# Reshaping a nanobody against an ASCH domain-containing protein

Here is our target, an ASCH domain-containing protein: MLTEKPIIEREKPPKRLRFADPLPELVLSGEKNATWRIDDDKNLQIGDILSLQRMDDTEFGRAEVTGIKDTKFGELTEEDKIGHEKFLSDDDMLRTYSDYYNRAVFLDTSLKIVRFELK

And here is our starting nanobody: QVQLQESGGGLVQPGGSLRLSCAASGSFSRKFYFGWYRQPPGKQREWVATISGDGITKYADSVKGRFAISRDNAKNTVYLQMNDLKPEDTAVYYCNAFWPDRESWGQGTQVTVSS

The predicted pose of the binder on its target:
């Protein structure tokens, strides 16, 4: 008599996030614990394990995604900004993201706030 | 999204030189880091060099003094000058553009160093 084969779940590989100086130190200190993404290409989800890496591909830590919030640049609250690097002004923020994505970015452009915690 | 296209790879004899180019779509920002990485045959990808938005360069020990990374913001192009090439430099070379929390990769260009 054949027994049912046990279900073996594959452990999900960690998703890689890389950080330029000085951001790794800010992540390790707890000052940075969020990333803001337009059209999140990594599809970051609550419970995802992150491999936190420097620009030279060395891993400096691991983290878990603990929070996801969809919002707009013009609707960012002071609470939303905790744990993210600061901008000089809304204009500086919008220009920065416009350069990153090579597209126009406005206050009504949507973004995803992804929070993570060191393991 | 920034798109990257590498060029300049090829076959070269030991002791020779090549210059790799990486053309980027859009405009360069001082907040972008650029890097060159390589994947030797049968090995994992390894870091070669980075250049910050302000032009600060860093190199892996294995290429210091032989390779030079540079950027031309007016042409939206990053370069890797490779001198005194050795067989160990044989790899697919990748360009990477990075800002906080996001990155783009090129498709790679093959460099082969052989007699």
């Amino acid at each position: 008599m054949l027994t049912e084969k046990p279900i073996i779940e594959r452990e999900k590989p960690p998703k890689r996030l890389r950080f330029a100086d000085p951001l790794p130190e800010l992540v390790l200190s707890g000052e940075k614990n969020a990333t803001w993404r337009i059209d999140d290409d990594k599809n970051l989800q609550i419970g995802d394990i992150l491999s936190l890496q420097r620009m030279d591909d060395t891993e400096f830590g691991r983290a878990e995604v603990t929070g996801i919030k969809d919002t707009k640049f013009g609707e960012l609250t002071e609470e939303d900004k905790i744990g993210h690097e600061k901008f000089l002004s809304d204009d500086d923020m919008l220009r920065t993201y416009s350069d990153y994505y090579n597209r126009a970015v406005f206050l009504d452009t949507s973004l995803k706030i992804v929070r993570f915690e060191l393991k | 999204q920034v798109q990257l296209q590498e060029s300049g790879g090829g076959l070269v004899q030991p002791g020779g030189s090549l210059r790799l180019s990486c053309a980027a779509s859009g405009s360069f920002s001082r907040k972008f880091y650029f890097g060159w990485y390589r994947q030797p045959p049968g090995k994992q990808r390894e870091w070669v060099a980075t250049i910050s938005g302000d032009g600060i360069t860093k190199y892996a020990d294995s290429v210091k003094g032989r390779f030079a990374i540079s950027r031309d913001n007016a042409k939206n192009t990053v370069y890797l000058q490779m001198n005194d090439l050795k067989p160990e430099d044989t790899a697919v070379y990748y360009c990477n553009a990075f800002w906080p929390d996001r990155e783009s990769w090129g498709q790679g260009t093959q460099v082969t160093v052989s007699s």

Let's look at the site. It combines target strand residues R18, T35 and R37, loop residues around M55, and a helix bearing D99, Y100 and Y101, followed by N102. The binder's CDR1 lies against the helix, while CDR3 reaches across to the strands. Numbering is sequential along each chain, with no antibody scheme.

Nothing here has been made or assayed; every structure and binding effect is a prediction. We compare each mutant with the template, the best design so far.

## T50F/W99G/D101E

We begin with T50F/W99G/D101E, which ranks far worse than the template. In the template, binder T50 touches target M55, binder W99 rests on target Y100 and Y101, and binder D101 hydrogen-bonds to target T35 and R37. The mutant cannot be placed reliably, so we cannot tell which change matters.

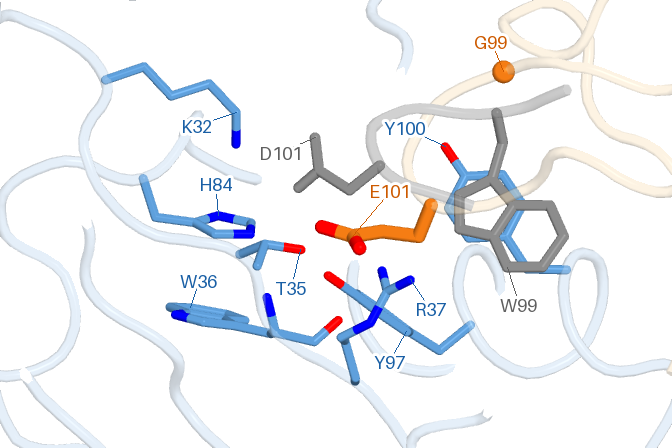
D101E/W99G laid onto the template's pose near target T35, R37 and Y100, with old side chains gray, new ones orange and target residues blue. Only one of the repeated predictions is pictured each time, with dashes for its possible hydrogen bonds; the description keeps to bonds found in a majority of the models.

## R102L/E103L

R102L/E103L is predicted to weaken binding greatly. The template has salt bridges from binder R102 to target D41, and from binder E103 to target R16 and R18. Leucines cannot make these, which may be why no dependable pose emerges.

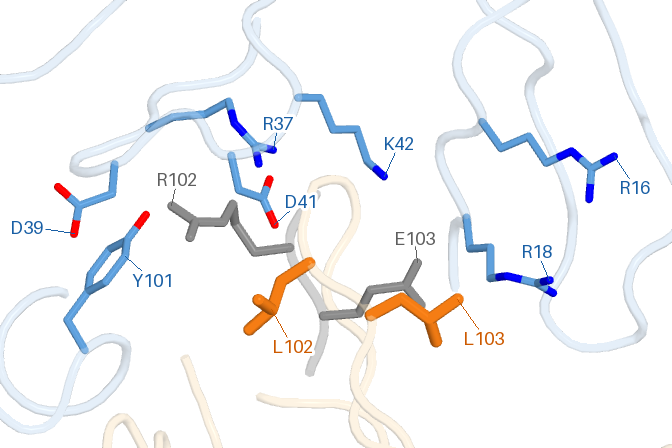
R102L/E103L beside target R16, R18, D41 and Y101.

## S29Y/K31G/F98H

Next, S29Y/K31G/F98H ranks much worse. Tyrosine adds bulk beside target D99, glycine removes the lysine that pairs with target D92, and histidine puts a more polar ring where phenylalanine meets target R18 and M55. Any could hurt, but the new pose is too uncertain to say.

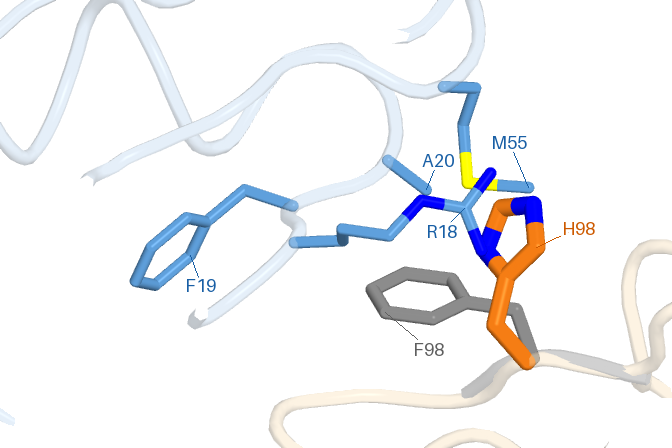
F98H laid onto the template's pose, with target R18, F19, A20 and M55.

## S29N/E103F

With S29N/E103F, predicted binding weakens sharply. Binder S29 normally touches target D99, and phenylalanine cannot reproduce binder E103's pairing with target R16 and R18. Lost charge is a plausible cause, though we have no trustworthy pose to inspect.

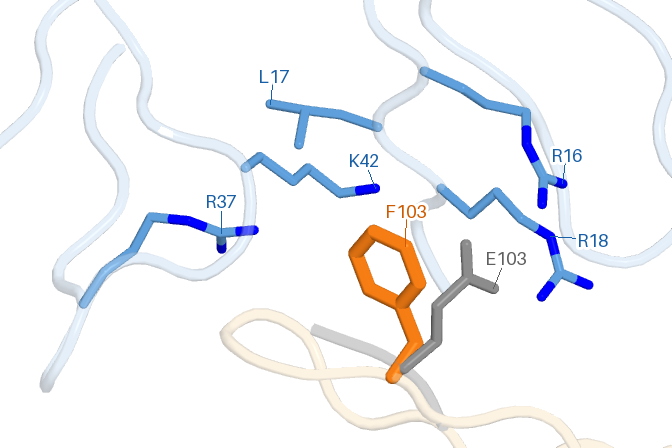
E103F laid onto the template's pose near target R16 and R18.

## F32W/W99T/D101Y

F32W/W99T/D101Y ranks far better and becomes the template. The pose shifts. Binder W32 keeps phenylalanine's contact with target Y100, reaches target N102 and hydrogen-bonds to the backbone of target D99. Binder T99 gives up tryptophan's contact with target Y101 but bonds to the backbone of target Y100. Binder Y101 trades aspartate's hydrogen bonds for packing against target R37, Y100 and Y101.

Aromatic packing and bonds to the helix backbone probably outweigh the losses, which include binder K31's salt bridge to target D92. We cannot credit any one change.

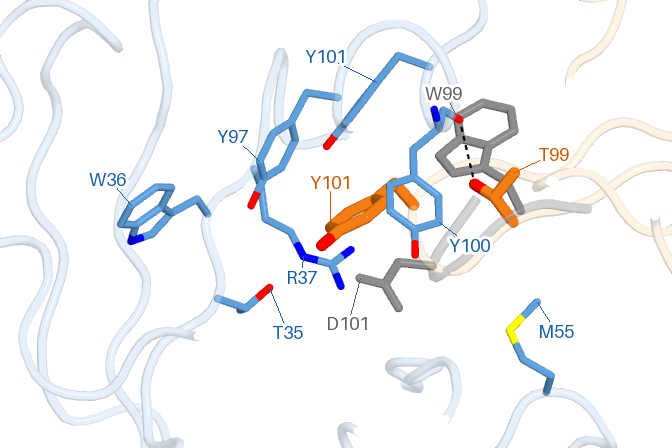
D101Y/W99T near target R37, Y100 and Y101, with the old binder laid onto the new pose.

## F28L/R102V

F28L/R102V is predicted to strengthen binding, and we carry it forward too. Binder L28 settles against target N102, which phenylalanine only grazes. Binder V102 keeps the contact with target Y101 while giving up arginine's hydrogen bonds and its salt bridge to target D41. Those polar contacts appear dispensable in this pose.

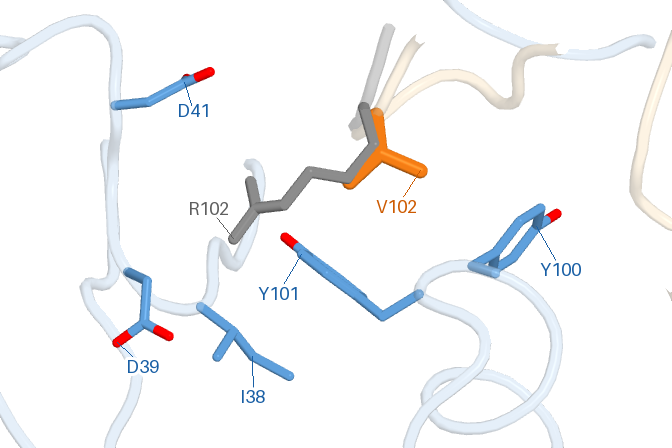
R102V with target I38, D39, D41 and Y101.

## S29R/Y33I/Y101M

S29R/Y33I/Y101M ranks far worse than our new template. Binder R29 gains a salt bridge to target D99, and binder I33 still meets target M55. However, methionine lacks the contact that binder Y101 now makes with target Y97, and binder P100 leaves target R18. Perhaps a flexible chain fills this aromatic patch less well than a ring.

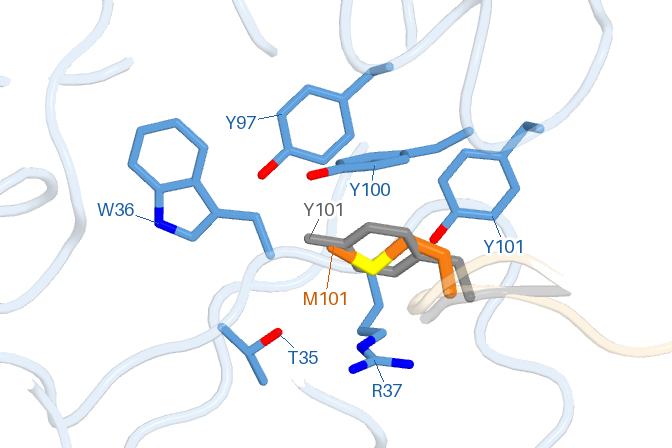
Y101M among target R37, Y97, Y100 and Y101.

## K31F/P100Q/E103W

For K31F/P100Q/E103W, the prediction is much weaker binding. The nanobody adopts a different pose: its residue 31 leaves the helix for target E25, and its residue 100 has no stable partner. Binder W103 meets target P22, F87 and T96, replacing the salt bridge to target R18. The new contacts apparently cannot make up for the old arrangement.

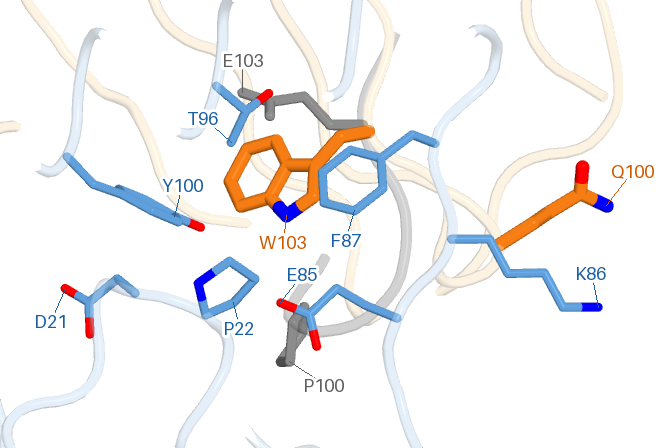
E103W/P100Q near target P22, F87 and T96, with the old binder laid onto the new pose.

## K31G/F98M/Y101F

Now take K31G/F98M/Y101F, which ranks far worse. Binder M98 and F101 keep their predecessors' partners. The clearest loss is at binder position 31, where lysine lies along target D99 and Y100 and glycine hardly reaches D99. That missing side chain, or a looser loop, may contribute.

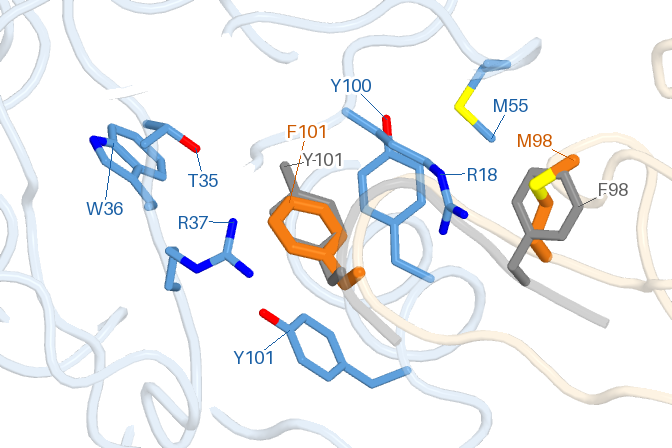
Y101F/F98M with target R18, R37, M55 and Y100.

## L28P/S29A/Y33S

A large drop in predicted binding follows L28P/S29A/Y33S. Binder A29 still touches target D99, but proline loses target N102 and serine scarcely reaches target M55. Binder K31 also comes off the helix, suggesting that CDR1 loses its hold more broadly.

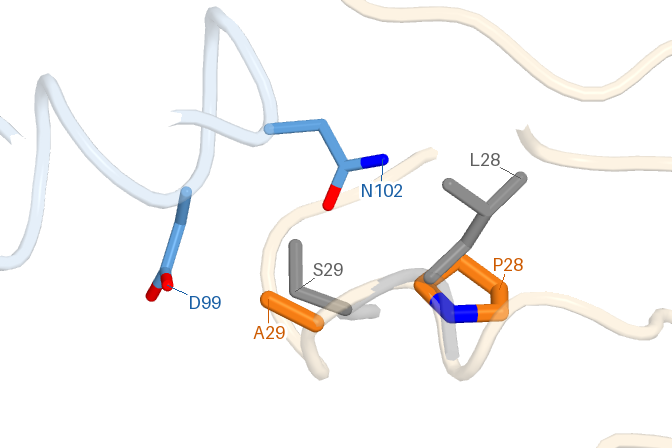
S29A/L28P beside target D99 and N102.

## W32F/F98Y/Y101D

The W32F/F98Y/Y101D mutant ranks much worse. Binder Y98 adds a hydrogen bond to the backbone of target M55, and binder D101 pairs with target R37. Yet aspartate gives up target Y97 and Y100, while binder F32 loses target Y100 and the bond to target D99. The polar gains seem too small to repay those losses.

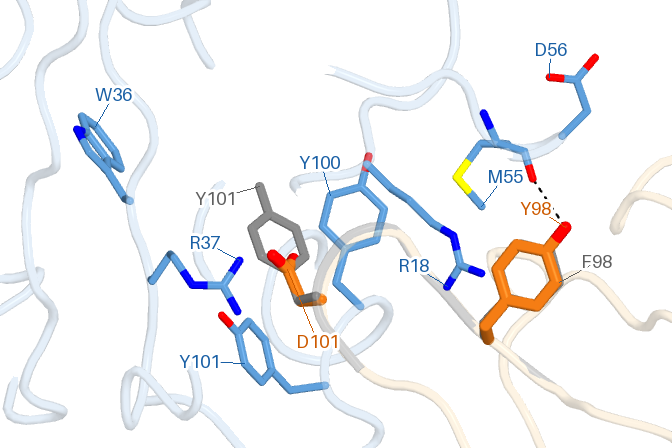
Y101D/F98Y with target R18, R37, M55 and Y101.

## L28F/F98I/P100W

L28F/F98I/P100W is expected to weaken binding severely. In the template, binder L28 touches target N102, while binder F98 and P100 share target R18 and M55. Tryptophan may crowd that spot or reshape CDR3, but without a reliable pose this remains a guess.

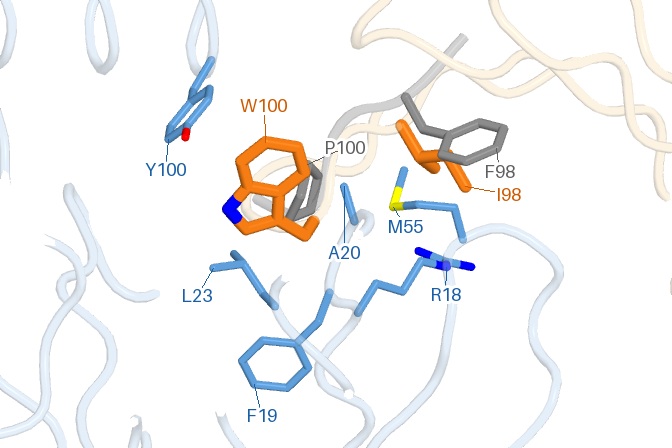
P100W/F98I near target R18, M55 and Y100.

## L28F/F98L/P100I

L28F/F98L/P100I ranks worse than the template, though less drastically. Binder L98 keeps target R18 and M55. Isoleucine exchanges proline's contact with target M55 for target F19 and A20, and binder F28 loses target N102. That last loss fits the idea that leucine suits position 28 better, without proving it.

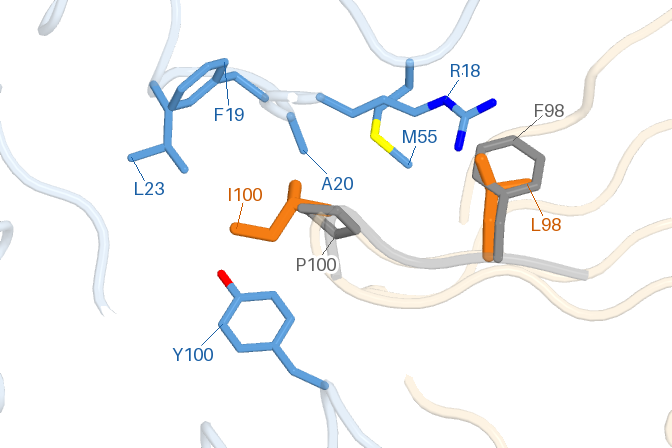
P100I/F98L with target R18, F19, A20 and M55.

## S29N/P100W

Predicted binding falls steeply with S29N/P100W. The original residues touch target D99 and target R18, M55 and Y100, respectively, and their replacements yield no convincing pose. Both mutants carrying P100W end this way, but so do both carrying S29N, so either could be responsible.

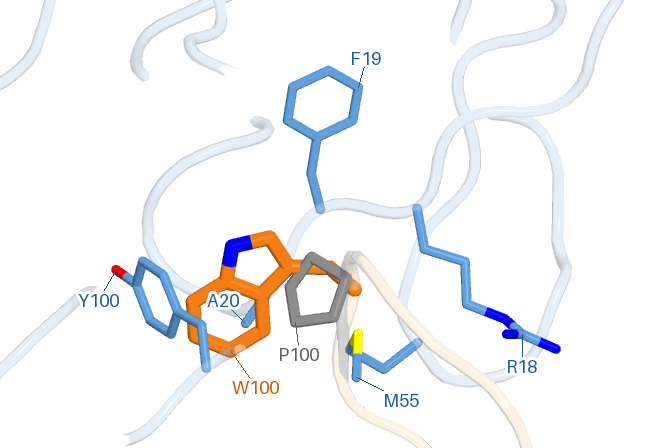
P100W beside target R18, M55 and Y100.

## T99S/Y101D

T99S/Y101D ranks far worse. Serine preserves threonine's contacts with target Y100, which points our suspicion at the aspartate. It forms a salt bridge with target R37 and a hydrogen bond with target Y101, but loses the ring's packing against target Y97 and Y100. Binder P100 also slips off target R18. This patch seems to favor a broad ring over a complementary charge.

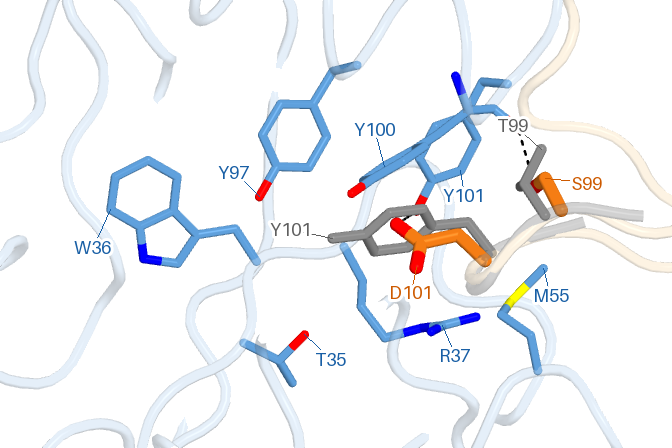
Y101D/T99S among target R37, Y97, Y100 and Y101.

## L28G/F98Y/Y101D

With L28G/F98Y/Y101D, binding is predicted to weaken greatly. Binder positions 28 and 32 both stop packing against target N102, and aspartate again loses target Y97 and Y100. New hydrogen bonds, including binder Y98's to the backbone of target M55, apparently do not compensate.

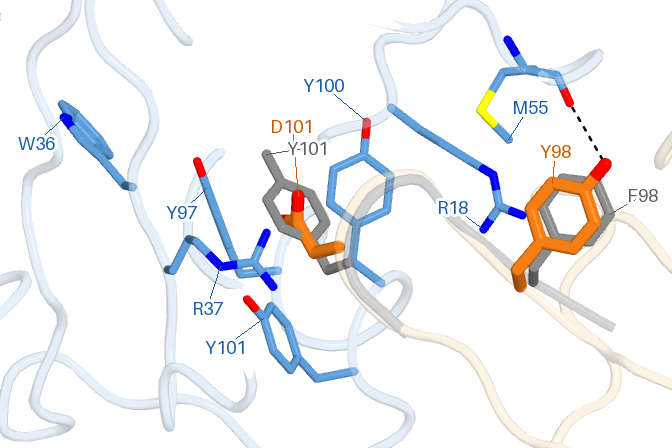
Y101D/F98Y near target R37, M55, Y97 and Y100.

## P100Y/E103Q

P100Y/E103Q ranks much worse. The new tyrosine leaves target M55 but reaches target F19, A20 and L23 and hydrogen-bonds to target Y100. Glutamine reduces the salt bridge with target R18 to a hydrogen bond. The contacts alone hardly explain so large a drop; losing the charge or proline's rigidity may matter.

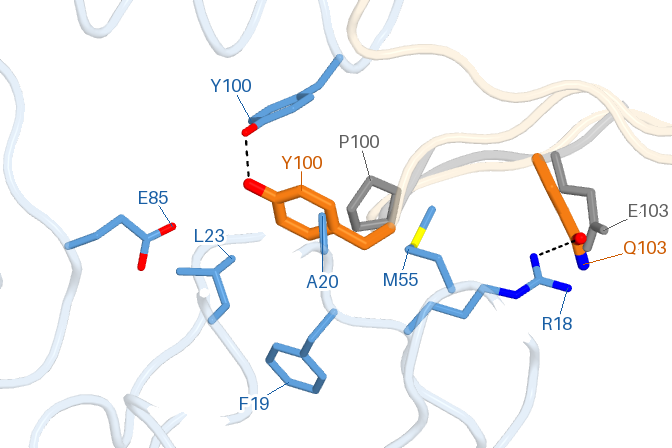
P100Y/E103Q with target R18, F19, A20, L23 and Y100.

## F28L/F32W/W99T/D101Y/R102V together

Our best design carries these changes and ranks far better than the start, with a confidently predicted interface: QVQLQESGGGLVQPGGSLRLSCAASGSLSRKWYFGWYRQPPGKQREWVATISGDGITKYADSVKGRFAISRDNAKNTVYLQMNDLKPEDTAVYYCNAFTPYVESWGQGTQVTVSS

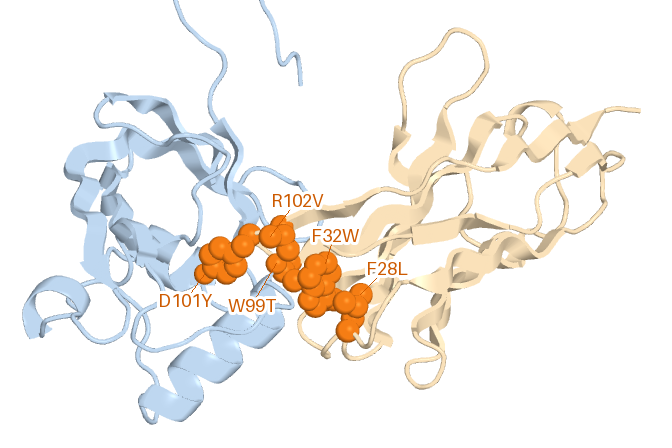
The final complex, with the target pale blue, the binder pale orange and side chains that differ from the start as orange spheres.

So what does this target want? Because changes always come in groups, our reading of each position is an inference. The predictions favor close packing around the target helix: tyrosine at binder position 101 against target R37, Y97, Y100 and Y101, tryptophan at 32 and threonine at 99 bonding to the helix backbone, and modest aliphatic side chains at binder positions 28 and 102.

They also favor keeping binder K31 along the helix, binder Y33, F98 and P100 around target M55, and binder E103's negative charge beside target R18. They argue against stripping CDR1 of side chains, replacing binder P100 with something bulky, or trading aromatic packing for an extra salt bridge.